# Substitutions in a nanobody designed against a Haladaptatus protein

The target was the halobacterial output domain-containing protein from Haladaptatus.

Target sequence: MTSGDQFEPSTKTVNSLAIVEAVANREGVPALQLQPPLYEAVDPDALDTLLTTERSVSQSPITIQFEYAGYRIIVDSDDEFRIE

Starting nanobody, numbered sequentially rather than by an antibody scheme: QVQLQESGGGLVQAGGSLRLSCAASGSISDSAIMGWYRQAPGKQREFVAISLGKMLVYAGSVKGRFTISRDNAKNTVYLQMNSLEPEDTAVYYCNVNQGGVDYWGQGTQVTVSA

All structures and effects on binding came from computation, and none was measured.

## 1. L52W/Y58M

The binder's CDR2 substitutions L52W/Y58M increased predicted affinity over the starting design, and this mutant became the baseline. L52 had only grazed the target's helical residues A46 and L50, whereas the larger tryptophan packed against both. Position 58 kept its backbone hydrogen bond to target T63. Better burial of the nonpolar helix surface may have helped, but the two contributions could not be separated.

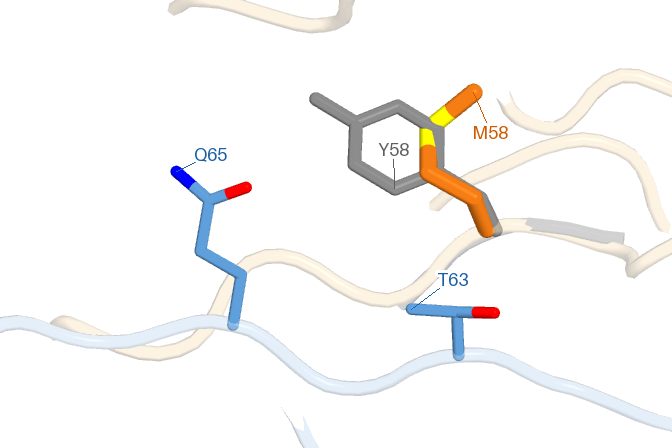
Binder Y58M beside target T63 and Q65, with the old side chain in gray, the new one in orange and target residues in blue. Only one of the repeated predictions is pictured each time, with dashes for its possible hydrogen bonds; the discussion ignores those that don't recur across predictions.

## 2. W52Q/L56D

W52Q/L56D scored far below the baseline. W52 had rested on target A46 and L50, and L56 had formed a backbone hydrogen bond with target Q65, but the mutant could not be placed reliably. Glutamine may have suited the nonpolar helix surface poorly, and aspartate, a weak strand former, may have disturbed the backbone pairing.

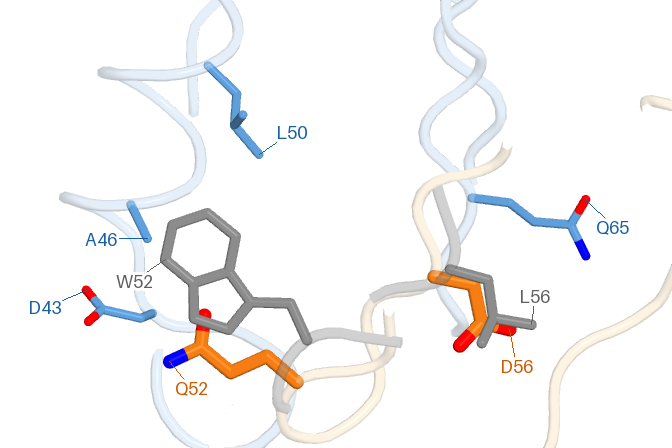
W52Q/L56D with target D43, A46, L50 and Q65.

## 3. M58Q

Predicted affinity was essentially unchanged by M58Q, and the baseline kept methionine. Both residues bonded to target T63 through the backbone, which probably explained why a polar side chain of similar length was tolerated.

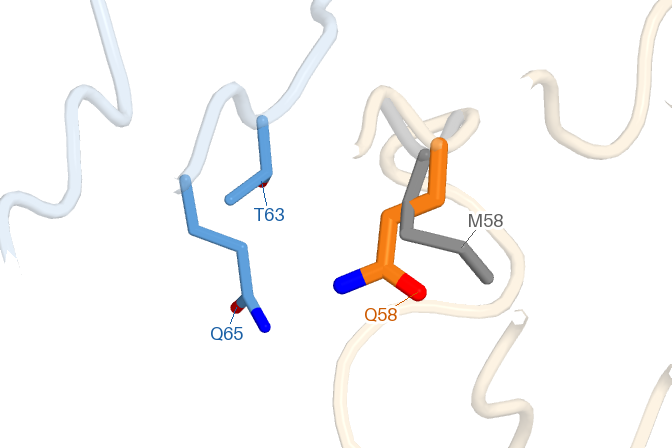
M58Q beside target T63 and Q65.

## 4. V57I/M58Y

The V57I/M58Y mutant ranked lower than the baseline. Isoleucine preserved valine's packing against target I62 and I64 and also reached target L50, while Y58 retained the backbone bond to target T63. The contacts did not explain the decrease, which could have come from either substitution.

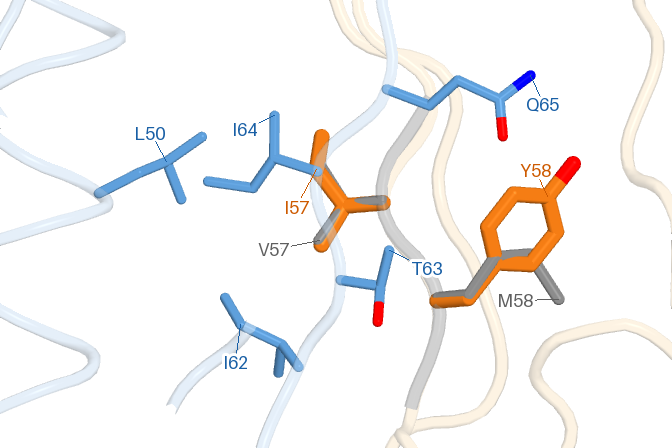
V57I/M58Y with target L50, I62, T63, I64 and Q65.

## 5. M55Q/L56K

With M55Q/L56K, predicted affinity decreased sharply. M55 had occupied a hydrophobic pocket between helix and strand, formed by target V42, A46, L47, L50, I64 and F66, and L56 had paired with the backbone of target Q65. No dependable complex was obtained for the mutant. Burying a polar amide in that pocket was a plausible cost, although lysine may also have contributed.

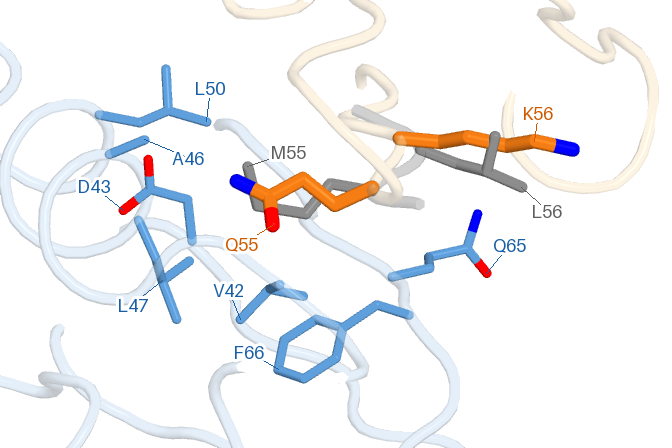
M55Q/L56K with target V42, D43, A46, L47, L50, Q65 and F66.

## 6. V57N

The single substitution V57N ranked far lower than the baseline. Valine had lain against target I62 and I64, whereas the mutant's position on the target was uncertain. Asparagine is close to valine in size but polar and less suited to a strand, suggesting that these isoleucines needed a hydrophobic partner.

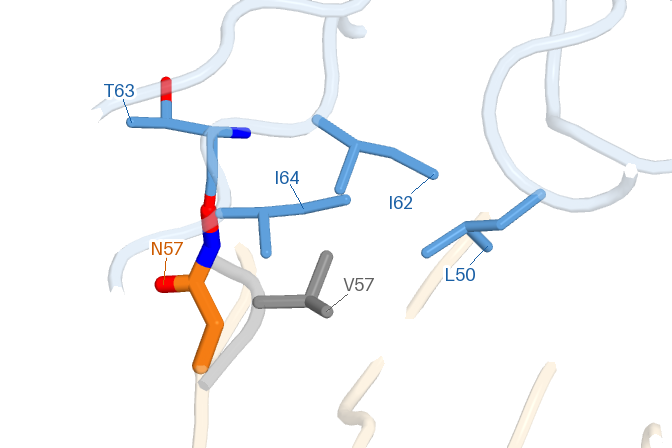
V57N with target L50, I62, T63 and I64.

## 7. M55Y/L56S

M55Y/L56S produced a large decrease in predicted affinity. No reliable binding geometry emerged to compare with the pocket contacts of M55 or the backbone bond from L56 to target Q65. A rigid tyrosine ring may not have fitted where flexible methionine did, but its effect was not isolated from that of serine.

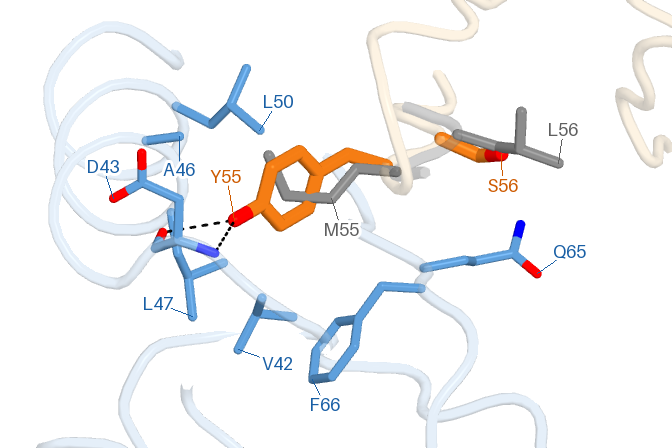
M55Y/L56S with target V42, D43, A46, L47, L50, Q65 and F66.

## 8. W52F/M58Y

The W52F/M58Y mutant scored below the baseline. Like tryptophan, phenylalanine packed against target A46 and L50, and the backbone bond from position 58 to target T63 persisted, so the contacts offered no clear cause. The smaller ring may have covered less of the helix. Alternatively, the cost lay in Y58, which mutant 4 shared.

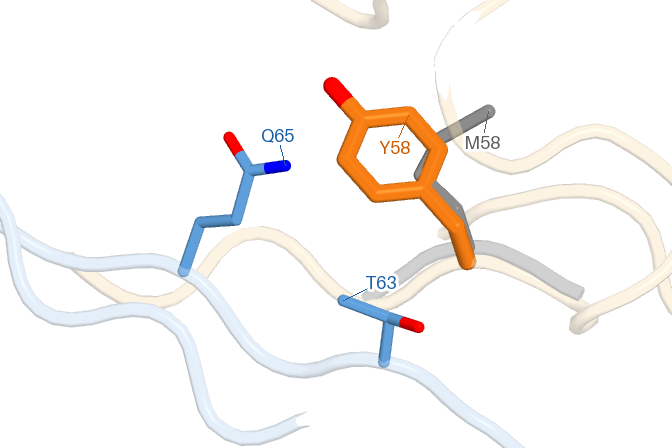
M58Y beside target T63 and Q65.

## 9. K54G

K54G ranked higher than the baseline and was carried forward. Lysine had hydrogen-bonded to the backbone of target E40 and packed against target A41. Glycine made only light contact with target A41, V42, Q65 and F66, but its neighbour G53 gained a backbone-to-backbone hydrogen bond with target D43. Glycine can adopt conformations unfavorable to other residues, and this freedom probably let the loop form a bond worth more than the lysine contacts.

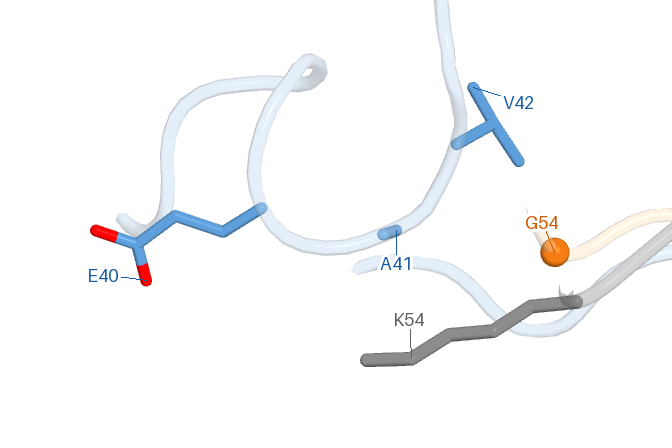
K54G with target E40, A41 and V42.

## 10. G54S

Predicted affinity decreased when G54S was introduced into the new baseline. Serine replaced glycine's light contacts with a hydrogen bond to the backbone of target A41, but the bond between binder G53 and target D43 disappeared. Even a small side chain thus appeared to disfavor the loop conformation that glycine allowed.

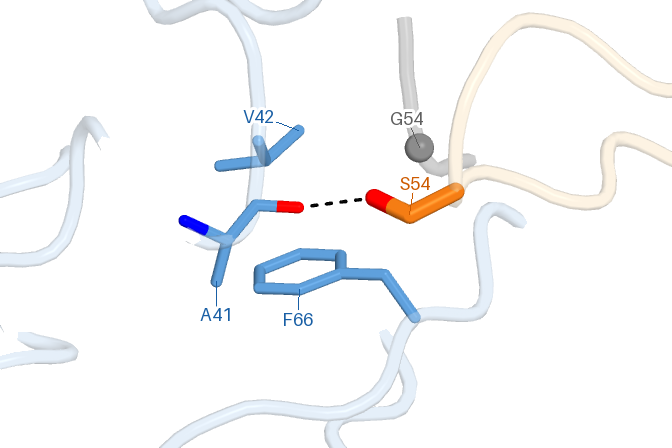
G54S with target A41, V42 and F66.

## 11. G54M/L56N

G54M/L56N scored far below the baseline. Methionine packed against target A41, which glycine had only brushed, and N56 maintained the backbone bond to target Q65. However, binder G53 lost its bond to target D43, and binder W52 lost a contact with target T49 present in the baseline. These losses suggested a shifted loop, although a cost from asparagine could not be excluded.

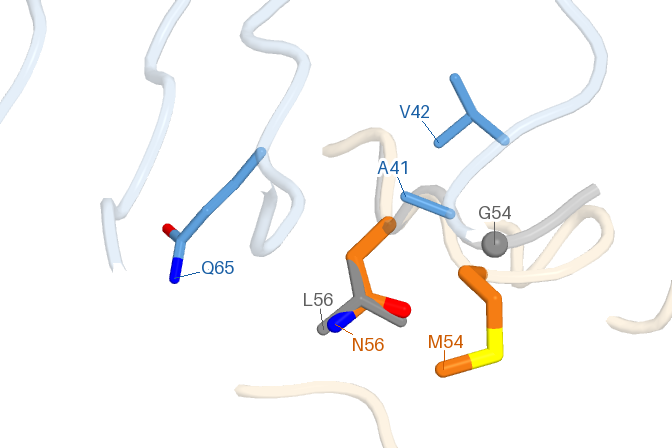
G54M/L56N with target A41, V42 and Q65.

## 12. G53N

On its own, G53N greatly decreased predicted affinity. The backbone bond to target D43 gave way to glancing contacts with target A41, V42 and D43, and binder W52 again lost its packing on target T49. The close approach of this loop seemed to depend on glycine at position 53 as well as 54.

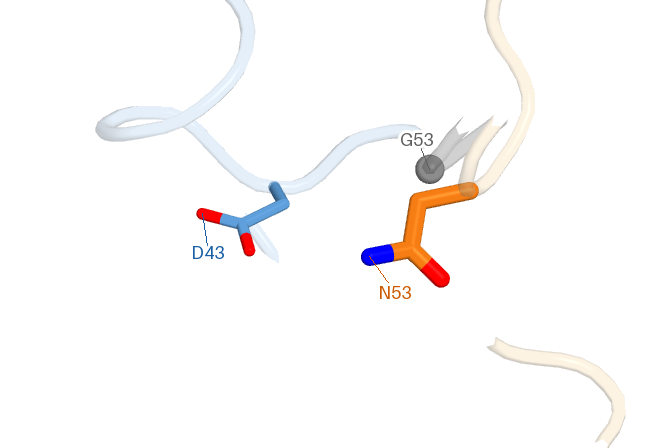
G53N beside target D43.

## 13. W52Y/M58Y

The W52Y/M58Y mutant ranked lower than the baseline. Y52 kept tryptophan's contacts with target A46 and L50 but not with T49. Y58 retained the backbone bond to target T63, against which binder K63 now also packed. Reduced coverage of the helix was one possible cause, and tyrosine at position 58, as in mutants 4 and 8, was another.

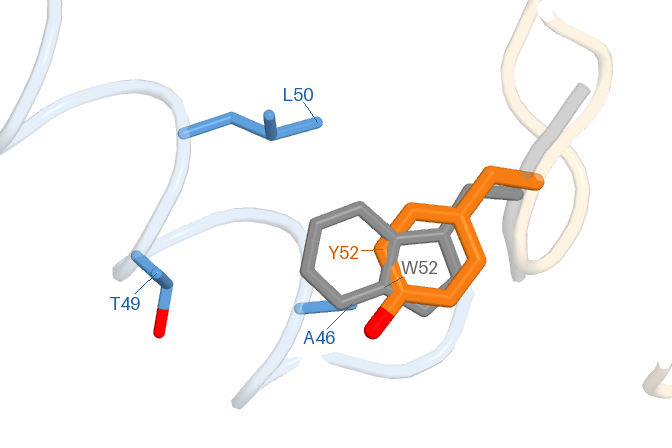
W52Y with target A46, T49 and L50.

## 14. M58R/A59L

M58R/A59L scored above the baseline, and both substitutions were carried forward. Arginine kept the backbone bond to target T63 and added a hydrogen bond to target Q65, whose amide suits a long hydrogen-bond donor. A59 had lightly touched target P61 and I62, and L59 was similarly peripheral, near target S58, S60 and P61. Binder K63 also gained packing against target T63. The new hydrogen bond offered a plausible explanation, but neither substitution was tested alone.

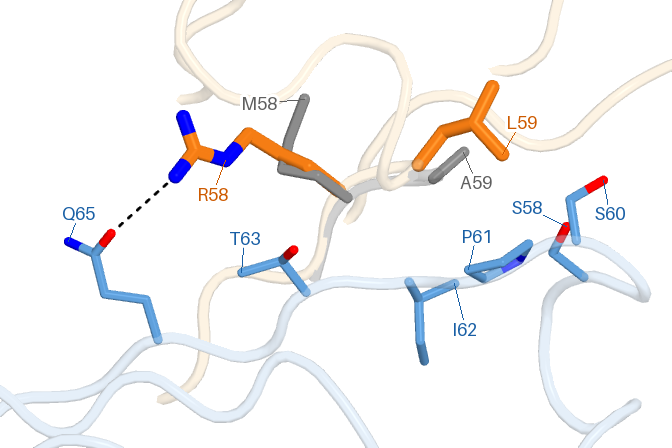
M58R/A59L with target S58, S60, P61, I62, T63 and Q65.

## 15. G54I/M55L

Relative to the updated baseline, G54I/M55L ranked far lower. Isoleucine turned glycine's light contacts with target V42 and F66 into packing, and binder V57 reached target L50, but binder G53 lost its bond to target D43. L55 remained in the hydrophobic pocket without methionine's contact to target I64. Either loss may have outweighed the added packing.

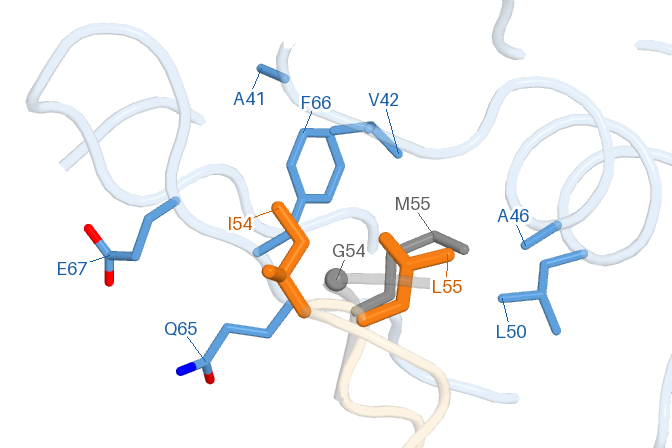
G54I/M55L with target A41, V42, A46, L50, Q65, F66 and E67.

## 16. G54L/R58Y

A large decrease in predicted affinity followed G54L/R58Y. Leucine packed against target A41, but as with the other replacements of G54, the bond from binder G53 to target D43 was lost. Y58 held the backbone bond to target T63 but lacked arginine's bond to target Q65, and the salt bridge between binder K63 and target D76 also disappeared. The decrease may have reflected these polar losses together.

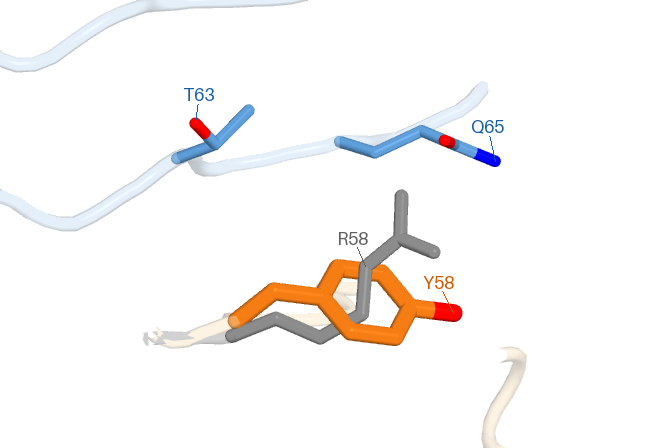
R58Y beside target T63 and Q65.

## 17. L56I/V57K

The L56I/V57K mutant scored far below the baseline. L56 had bonded to the backbone of target Q65 and V57 had packed against target I62 and I64, but the mutant complex was too uncertain to assign contacts. A charge on that hydrophobic patch was probably unfavorable, in line with V57N, although L56I may have added to the cost.

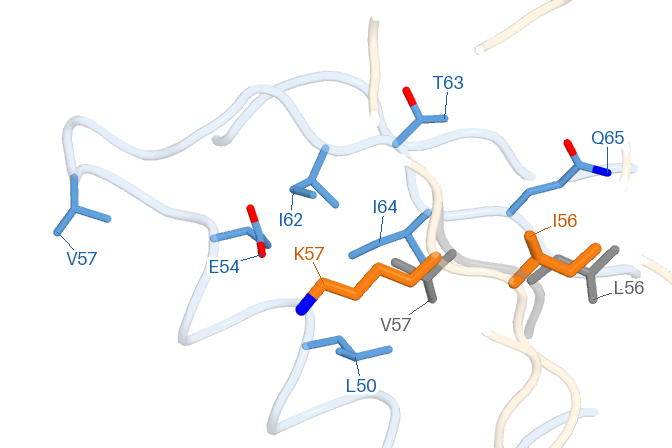
L56I/V57K with target L50, E54, V57, I62, T63, I64 and Q65.

## 18. L56I/L59F

Predicted affinity decreased steeply with L56I/L59F. I56 preserved the backbone bond to target Q65, and F59 packed against target P61, which leucine had only skimmed. In the binder's framework, however, F47 lost its packing on target V57 and S58, and K63 lost its packing on target T63. The bulky ring or the β-branched isoleucine may have shifted the binder enough to open these contacts.

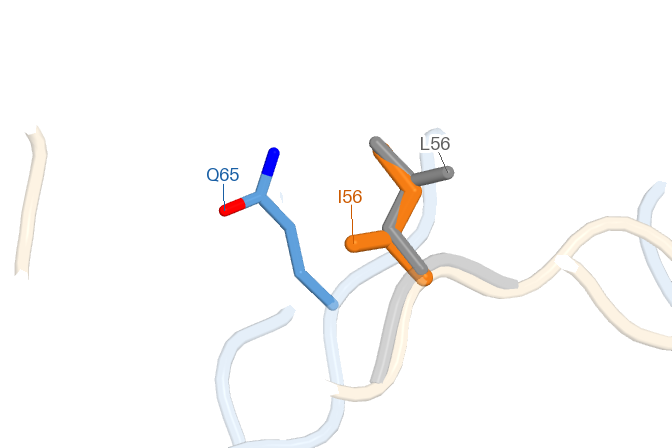
L56I beside target Q65.

## Final design and target preferences

Mutant 14 was the best design overall. It carried L52W/K54G/Y58R/A59L relative to the starting nanobody, ranked far higher than that design, and had a confidently predicted interface.

Final sequence: QVQLQESGGGLVQAGGSLRLSCAASGSISDSAIMGWYRQAPGKQREFVAISWGGMLVRLGSVKGRFTISRDNAKNTVYLQMNSLEPEDTAVYYCNVNQGGVDYWGQGTQVTVSA

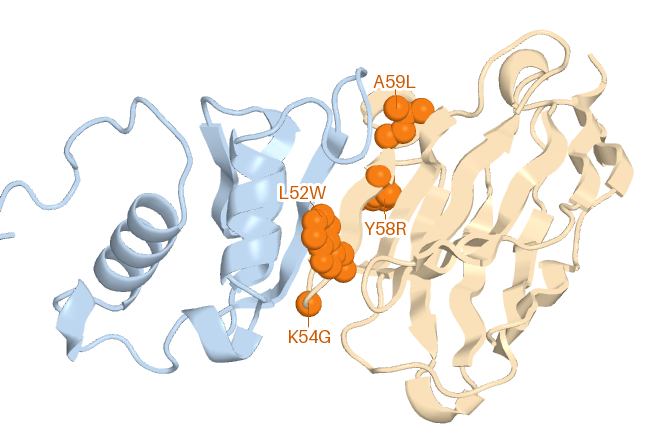
The final complex, with the target in pale blue, the binder in pale orange and side chains that differ from the start as orange spheres.

The predictions favored a binder that paired with the target's backbone while covering the hydrophobic surface between its helix and strand. Binder L56, R58 and G60 made backbone bonds to target Q65, T63 and P61, respectively. The preferred nonpolar side chains were a large aromatic, W52, on target A46, T49 and L50, a flexible M55 in the pocket, and a compact V57 on target I62 and I64. Glycine was favored at both 53 and 54, apparently to permit the backbone bond to target D43. At position 58, the best design used arginine to reach target Q65, alongside a lightly contacting L59. Binder framework residues completed the interface, with F47 against target V57, S58 and I62, and K63 in a salt bridge with target D76 despite lying near target R82.

The predictions argued against adding side chains at binder positions 53 or 54 and against polar or charged residues at 57. Replacements of W52, M55 or L56, tyrosine at 58 and phenylalanine at 59 were also disfavored, although each was assessed only in double mutants. Extra packing did not increase predicted affinity when it came at the expense of the loop's backbone bond or the framework contacts.